The binder covers a patch on a toxin from Actinomycetes where a loop bearing two isoleucines lies beside strands and a short helix. The surface mixes hydrophobic side chains with charged ones.

Target sequence: MNRGEVWRYEPIINRPGVSTRRLIISAAPINENPHLKVVLTLHVLDSDPGGLLAVELPPHGWASALHPEATVRSRLDECVGVADTETMDRVSVALRAAQDL

Starting minibinder, 77 residues: SNSLSEEQLEQIFSLFDDPKIQKQFMKYEKSGKIAEDFTDEEILAKFEKLANDPKKFKKFMKEVKKDPDKLFEFLAN

Modelled complex:
């Protein structure tokens, strides 16, 4: 799995009708280490939450820099897409803005 | 969740594979006993604290199998 990939997540609590897609945002040393039980992700939402901290991620929805998660690697079961470089640049800008970096 | 072993994670996930557990969780959430925005990450964080003592973790998992209400009391507190 790589930064910029969109994966299907298996939730612990199954809430029907809620998106379970996650955007991988962690760096290669984290992603490539299978002994780390988590990777870092953003939730991919079905609706635009608005503002500069949401990045459009067609066809999957909106990646939210306000919804980061340390996601259990084994619950990410299927890669369903890859964000392009321009989208990931916008995601990086949103993440820096959300953290005043 | 990095402090949970792969075996401990599997045990936790297995609890929630039961549709009766899912239904009871939604009941607690609807009644306000568990917050509506309670996340999977928050669930795992509660278990991480318990997992610091593997004997307590093992005992708790056995108790929950016999009495699932103990799981929801644990999550609500």
């Amino acid at each position: 799995m790589n930064r910029g990939e969109v994966w299907r997540y298996e939730p612990i609590i199954n809430r029907p009708g809620v998106s379970t897609r996650r955007l991988i945002i962690s760096a290669a040393p984290i992603n490539e280490n299978p002994h780390l039980k988590v990777v870092l992700t953003l939730h991919v939402l079905d609706s635009d939450p608005g503002g500069l901290l949401a990045v459009e991620l067609p066809p999957h929805g909106w990646a939210s820099a306000l919804h980061p998660e340390a996601t259990v690697r084994s619950r990410l079961d299927e890669c369903v897409g890859v964000a392009d470089t321009e989208t990931m640049d916008r995601v990086s800008v949103a993440l820096r803005a959300a953290q005043d970096l | 969740s990095n402090s949970l072993s792969e075996e401990q994670l599997e045990q936790i996930f297995s609890l929630f594979d039961d549709p009766k557990i899912q239904k009871q969780f939604m009941k607690y959430e609807k009644s306000g006993k568990i917050a509506e925005d309670f996340t999977d990450e928050e669930i795992l964080a509660k278990f991480e604290k318990l997992a610091n003592d593997p004997k307590k973790f093992k005992k708790f998992m056995k108790e929950v199998k016999k009495d699932p209400d103990k799981l929801f009391e644990f999550l609500a507190n």

Every structure and outcome here is computed, and none comes from a binding experiment. Each mutant is made from the parent sequence, the best design so far, and replaces it only by outperforming it.

## Mutant 1

What does the swap E41->F do in the binder's third helix? Predicted affinity rises, and this becomes the parent sequence. The glutamate sits near the like charge of target E69, whereas phenylalanine rests against target V38 and A70. Trading repulsion for hydrophobic contact probably explains the gain.

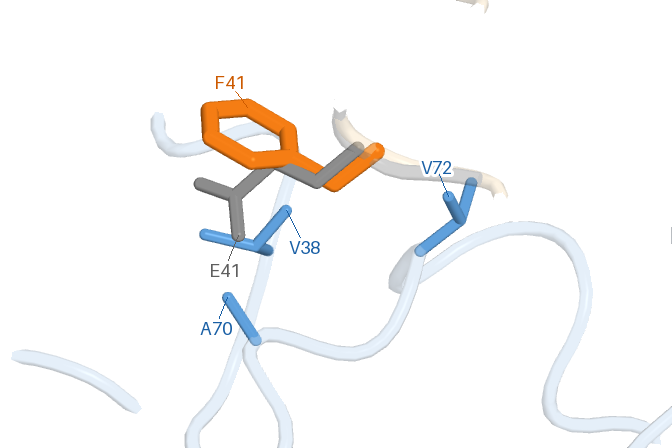
E41->F beside target V38, A70 and V72, with the old side chain gray, the new one orange and target residues blue. These views use one predicted model apiece and draw its polar contacts as dashes; the description keeps to bonds found in a majority of the models.

## Mutant 2

How do L4->R, D40->E and I43->R fare together? Predicted affinity falls sharply, and the binder finds no reliable placement. In the parent sequence, D40 hydrogen-bonds to target Y9 and the backbone of target I12 and I13, while binder I43 touches target I13. Longer, charged side chains may not fit here, though no single swap can be blamed.

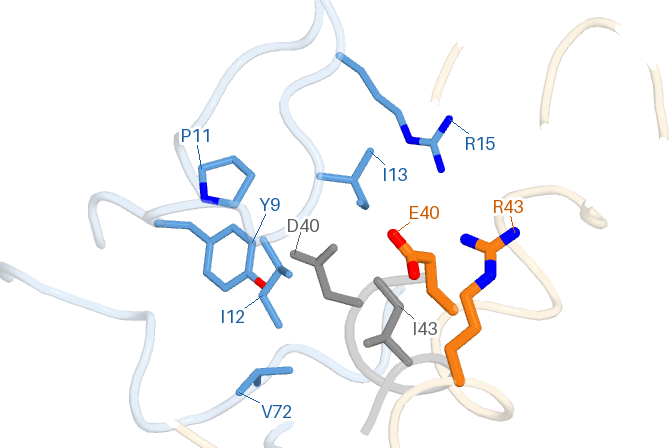
D40->E and I43->R laid onto the earlier pose, near target Y9, I12 and I13.

## Mutant 3

What follows from E29->G with F38->L? The mutant underperforms in silico. Binder position 29 loses its salt bridge to target R15, while L38 keeps the backbone hydrogen bond to that arginine. The cost could lie in the lost bridge, glycine loosening the helix, or the missing ring.

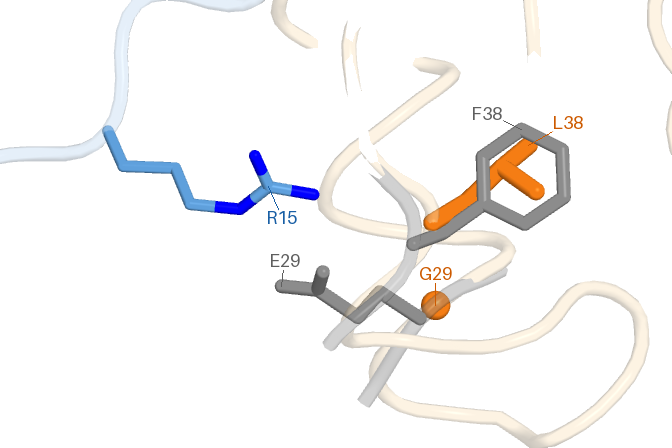
F38->L and E29->G near target R15.

## Mutant 4

What about S3->L, F13->D and F16->K? Predicted affinity drops steeply. Both phenylalanines cover target I12 in the parent sequence. Their replacements form salt bridges, D13 with target R75 and K16 with target E10, but each also meets a like charge. This seems a poor exchange for hydrophobic cover. Binder L3 makes no lasting contact.

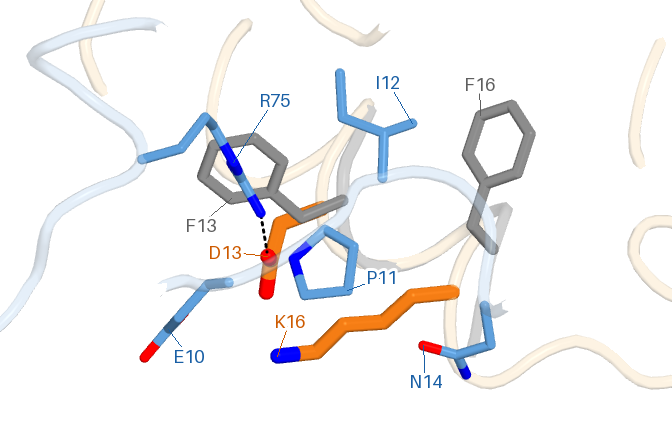
F16->K and F13->D near target E10, I12 and R75.

## Mutant 5

Where do N2->F, E6->D and F25->Y lead? The mutant outperforms the parent sequence in silico, and all three swaps carry forward. Two previously idle positions engage: F2 lies against target K37, V38 and V72, and D6 forms a salt bridge with target K37. Y25 keeps the contact with target I13. Any of them may contribute.

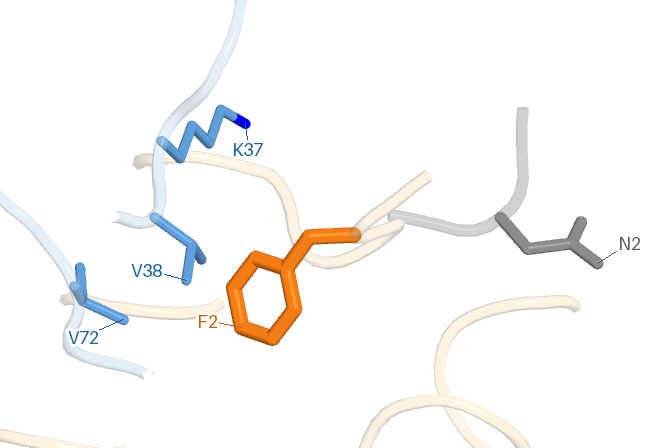
N2->F beside target K37, V38 and V72.

## Mutant 6

How does the binder respond to D6->Q and Y25->L? Predicted affinity falls. Q6 exchanges the salt bridge with target K37 for a hydrogen bond to target S74, and L25 still touches target I13. Losing either the charge or the aromatic ring could be responsible.

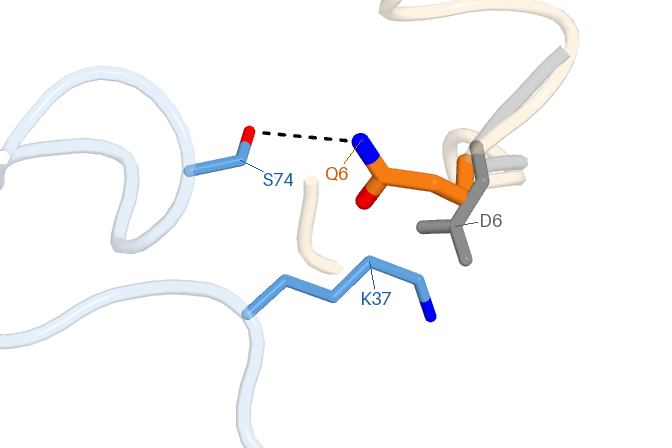
D6->Q with target K37 and S74.

## Mutant 7

What does Y25->N do alone? It underperforms badly in silico. Tyrosine leans on target I13, but asparagine only grazes that loop, and binder Q22 loses its hydrogen bonds to the backbone of target I12 and N14. A large side chain here probably helps seat the second helix.

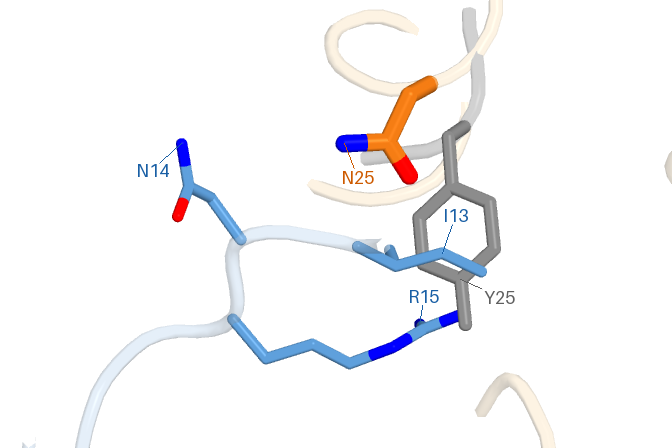
Y25->N near target I13, N14 and R15.

## Mutant 8

And F13->R, in the first helix? The fall in predicted affinity is large. Phenylalanine contacts target I12, V72 and R75; arginine keeps the I12 contact but brings a positive charge near R75. Binder Q22 again loses its bonds to the target backbone. Repulsion and poorer hydrophobic fit are the likely causes.

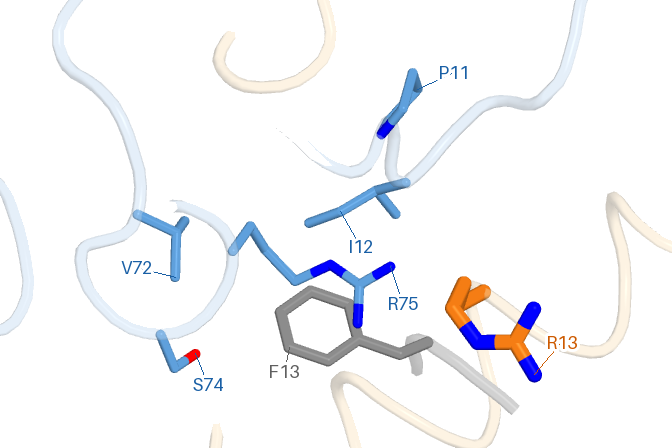
F13->R among target I12, V72 and R75.

## Mutant 9

What comes of I21->V with E29->V? Predicted affinity rises, and both swaps enter the parent sequence. Neither valine holds a contact with the target. Target R15 loses its salt bridge to binder E29 and forms one with binder D40. That new pairing may help, and the old bridge is evidently dispensable.

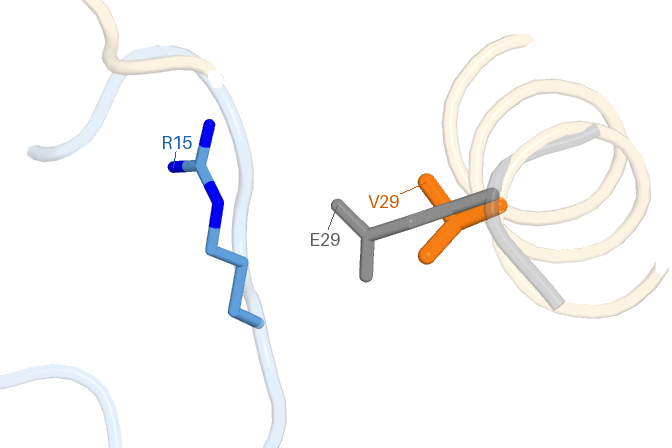
E29->V near target R15.

## Mutant 10

How do two tryptophans, D6->W and I43->W, perform? In silico, they underperform by a wide margin. W6 spreads over target K37, V72 and S74 but gives up the salt bridge, while W43 still meets target I13. The lost charge or the added bulk may outweigh the extra contact.

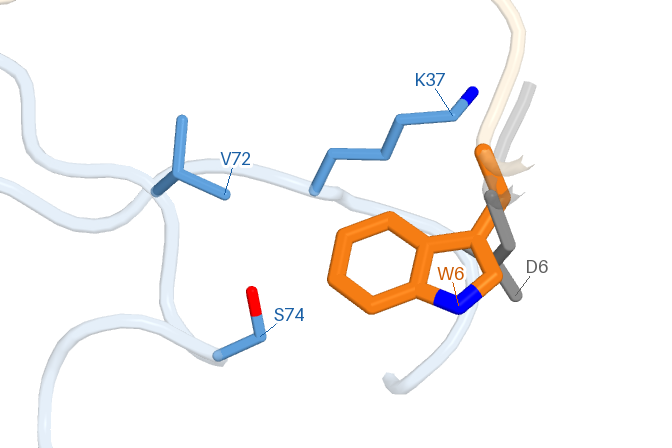
D6->W beside target K37, V72 and S74.

## Mutant 11

What happens with L9->V and F41->I? Predicted affinity falls a long way. V9 settles against target K37, and I41 keeps target V38 and A70 but loses the contacts that F41 now makes with target E69. The binder shifts, and its D40 releases the backbone of target I12. Shape may matter as well as hydrophobicity.

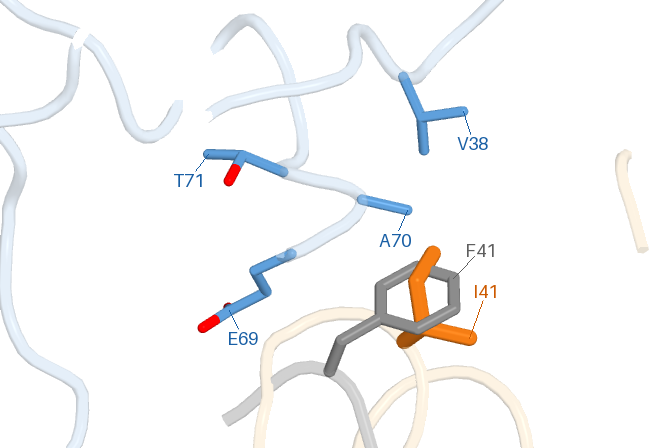
F41->I with target V38, E69, A70 and T71.

## Mutant 12

What if D6->E, Y25->F and F41->Q come together? The mutant greatly underperforms in silico. E6 touches target K37 without a salt bridge, F25 stays on target I13, and Q41 reaches target E69 but leaves V38 and A70. Binder D40 also loses its bridge to target R15, so several losses may add up.

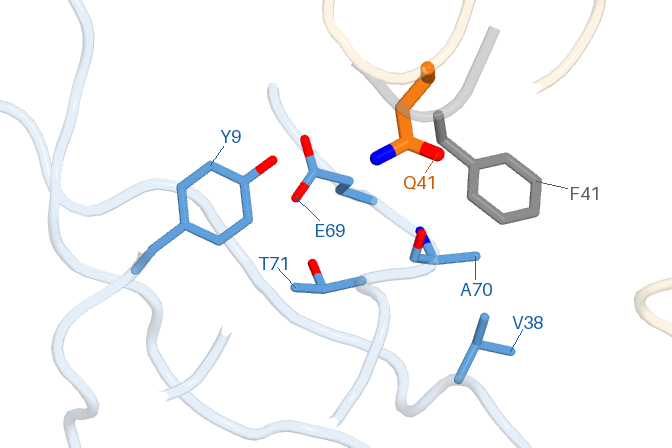
F41->Q near target Y9, V38, E69 and A70.

## Mutant 13

How does Y25->F fare alongside E42->D and E73->D? Predicted affinity plunges. F25 retains target I13, and binder positions 42 and 73 have no stable contact before or after. Elsewhere, binder D40 loses its links to target R15 and E69. Contacts at the swapped positions do not explain so large a fall.

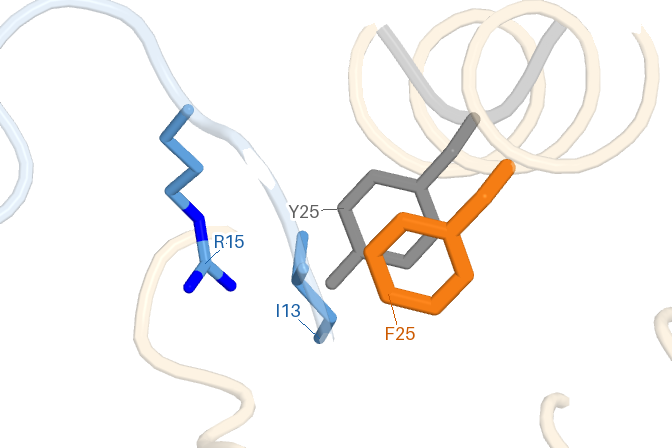
Y25->F beside target I13 and R15.

## Mutant 14

And Y25->F with F41->E and L71->F? This mutant underperforms severely in silico. E41 gains a salt bridge to target R22 and hydrogen bonds to target H43 and T71, but abandons target V38 and A70 and faces the negative E69. The polar gains apparently fail to compensate. Binder F25 still meets target I13, and binder F71 makes no steady contact.

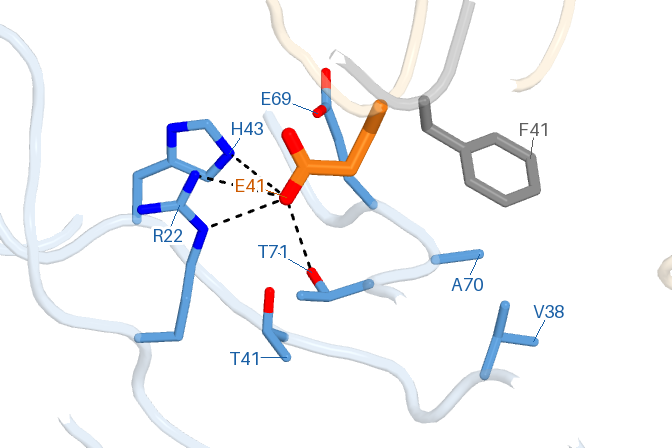
F41->E among target R22, V38, H43, E69, A70 and T71.

## Mutant 15

What does Y25->F do by itself? Predicted affinity falls. Either ring contacts target I13, but without the hydroxyl, the bridge from binder D40 to target R15 disappears, suggesting an indirect role for tyrosine. The fall is milder than in the previous three mutants, so their other swaps probably add harm.

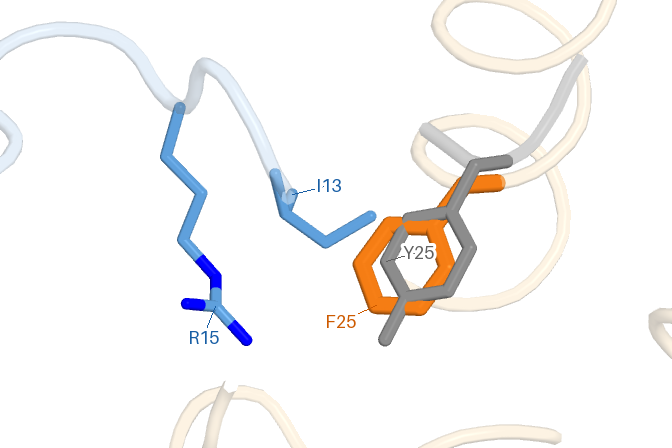
Y25->F alone, with target I13 and R15.

## Mutant 16

Where do F13->E, F16->V and F41->K take the design? Predicted affinity falls drastically, and no dependable complex emerges. The swaps remove rings that cover target I12, I13, V38 and A70 and add two charges, which plausibly dismantles the hydrophobic centre of the interface.

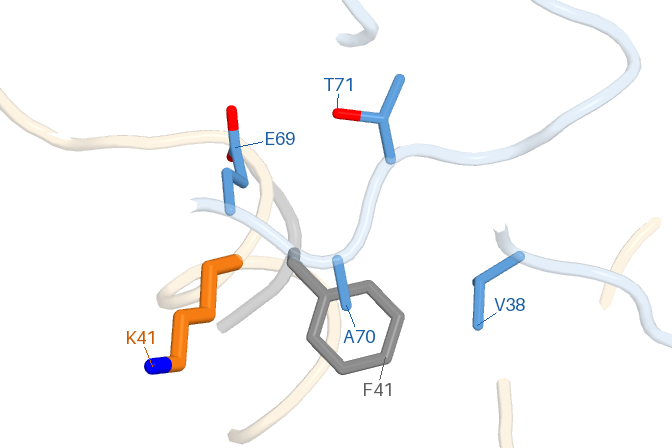
F41->K near target V38, E69, A70 and T71.

## Mutant 17

What is the effect of E36->D, in a binder loop? It underperforms in silico. Both acids merely brush target R15, and binder Y25 gains a hydrogen bond to that arginine, so the contacts leave this result unexplained.

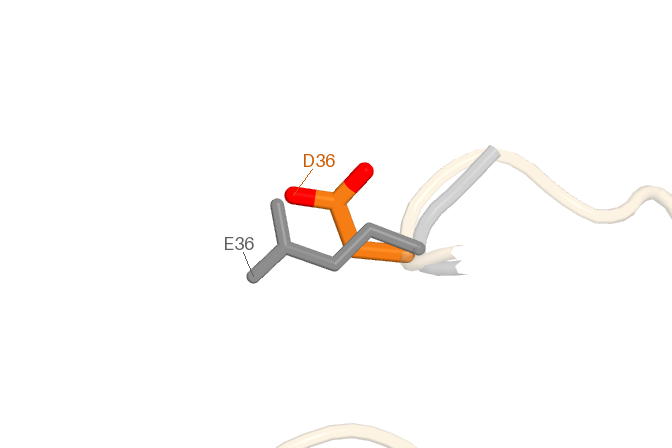
E36->D, with no target residue close enough to draw.

## What this target wants

The best design is mutant 9, which far outperforms the start in silico and carries N2->F, E6->D, I21->V, F25->Y, E29->V and E41->F.

Final sequence: SFSLSDEQLEQIFSLFDDPKVQKQYMKYVKSGKIAEDFTDFEILAKFEKLANDPKKFKKFMKEVKKDPDKLFEFLAN

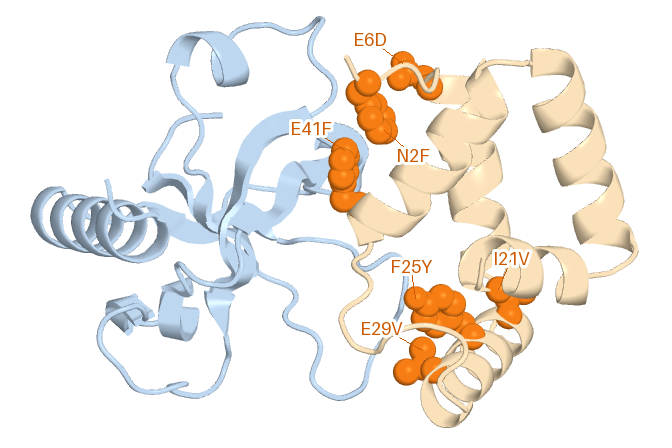
The final complex, with the target pale blue, the binder pale orange and side chains that differ from the start as orange spheres.

The predictions favor aromatic side chains over the target's hydrophobic patches. Single swaps support binder F41 on target V38 and A70, binder F13 on target I12 and R75, and binder Y25 on target I13. Binder F2, F16, I43 and L44 extend this cover, though none is tested alone.

The favored design also keeps short acids at binder positions 6 and 40: D6 pairs with target K37, and D40 engages target Y9, R15 and the loop backbone, which binder Q22 also holds. Evidence for these comes only from contacts and combined swaps.

The predictions disfavor charge at binder positions 13 and 41, especially charge matching nearby target R75 or E69, and a small polar residue at binder position 25. Even conservative swaps, such as removing a hydroxyl or shortening an acid, can lower predicted affinity.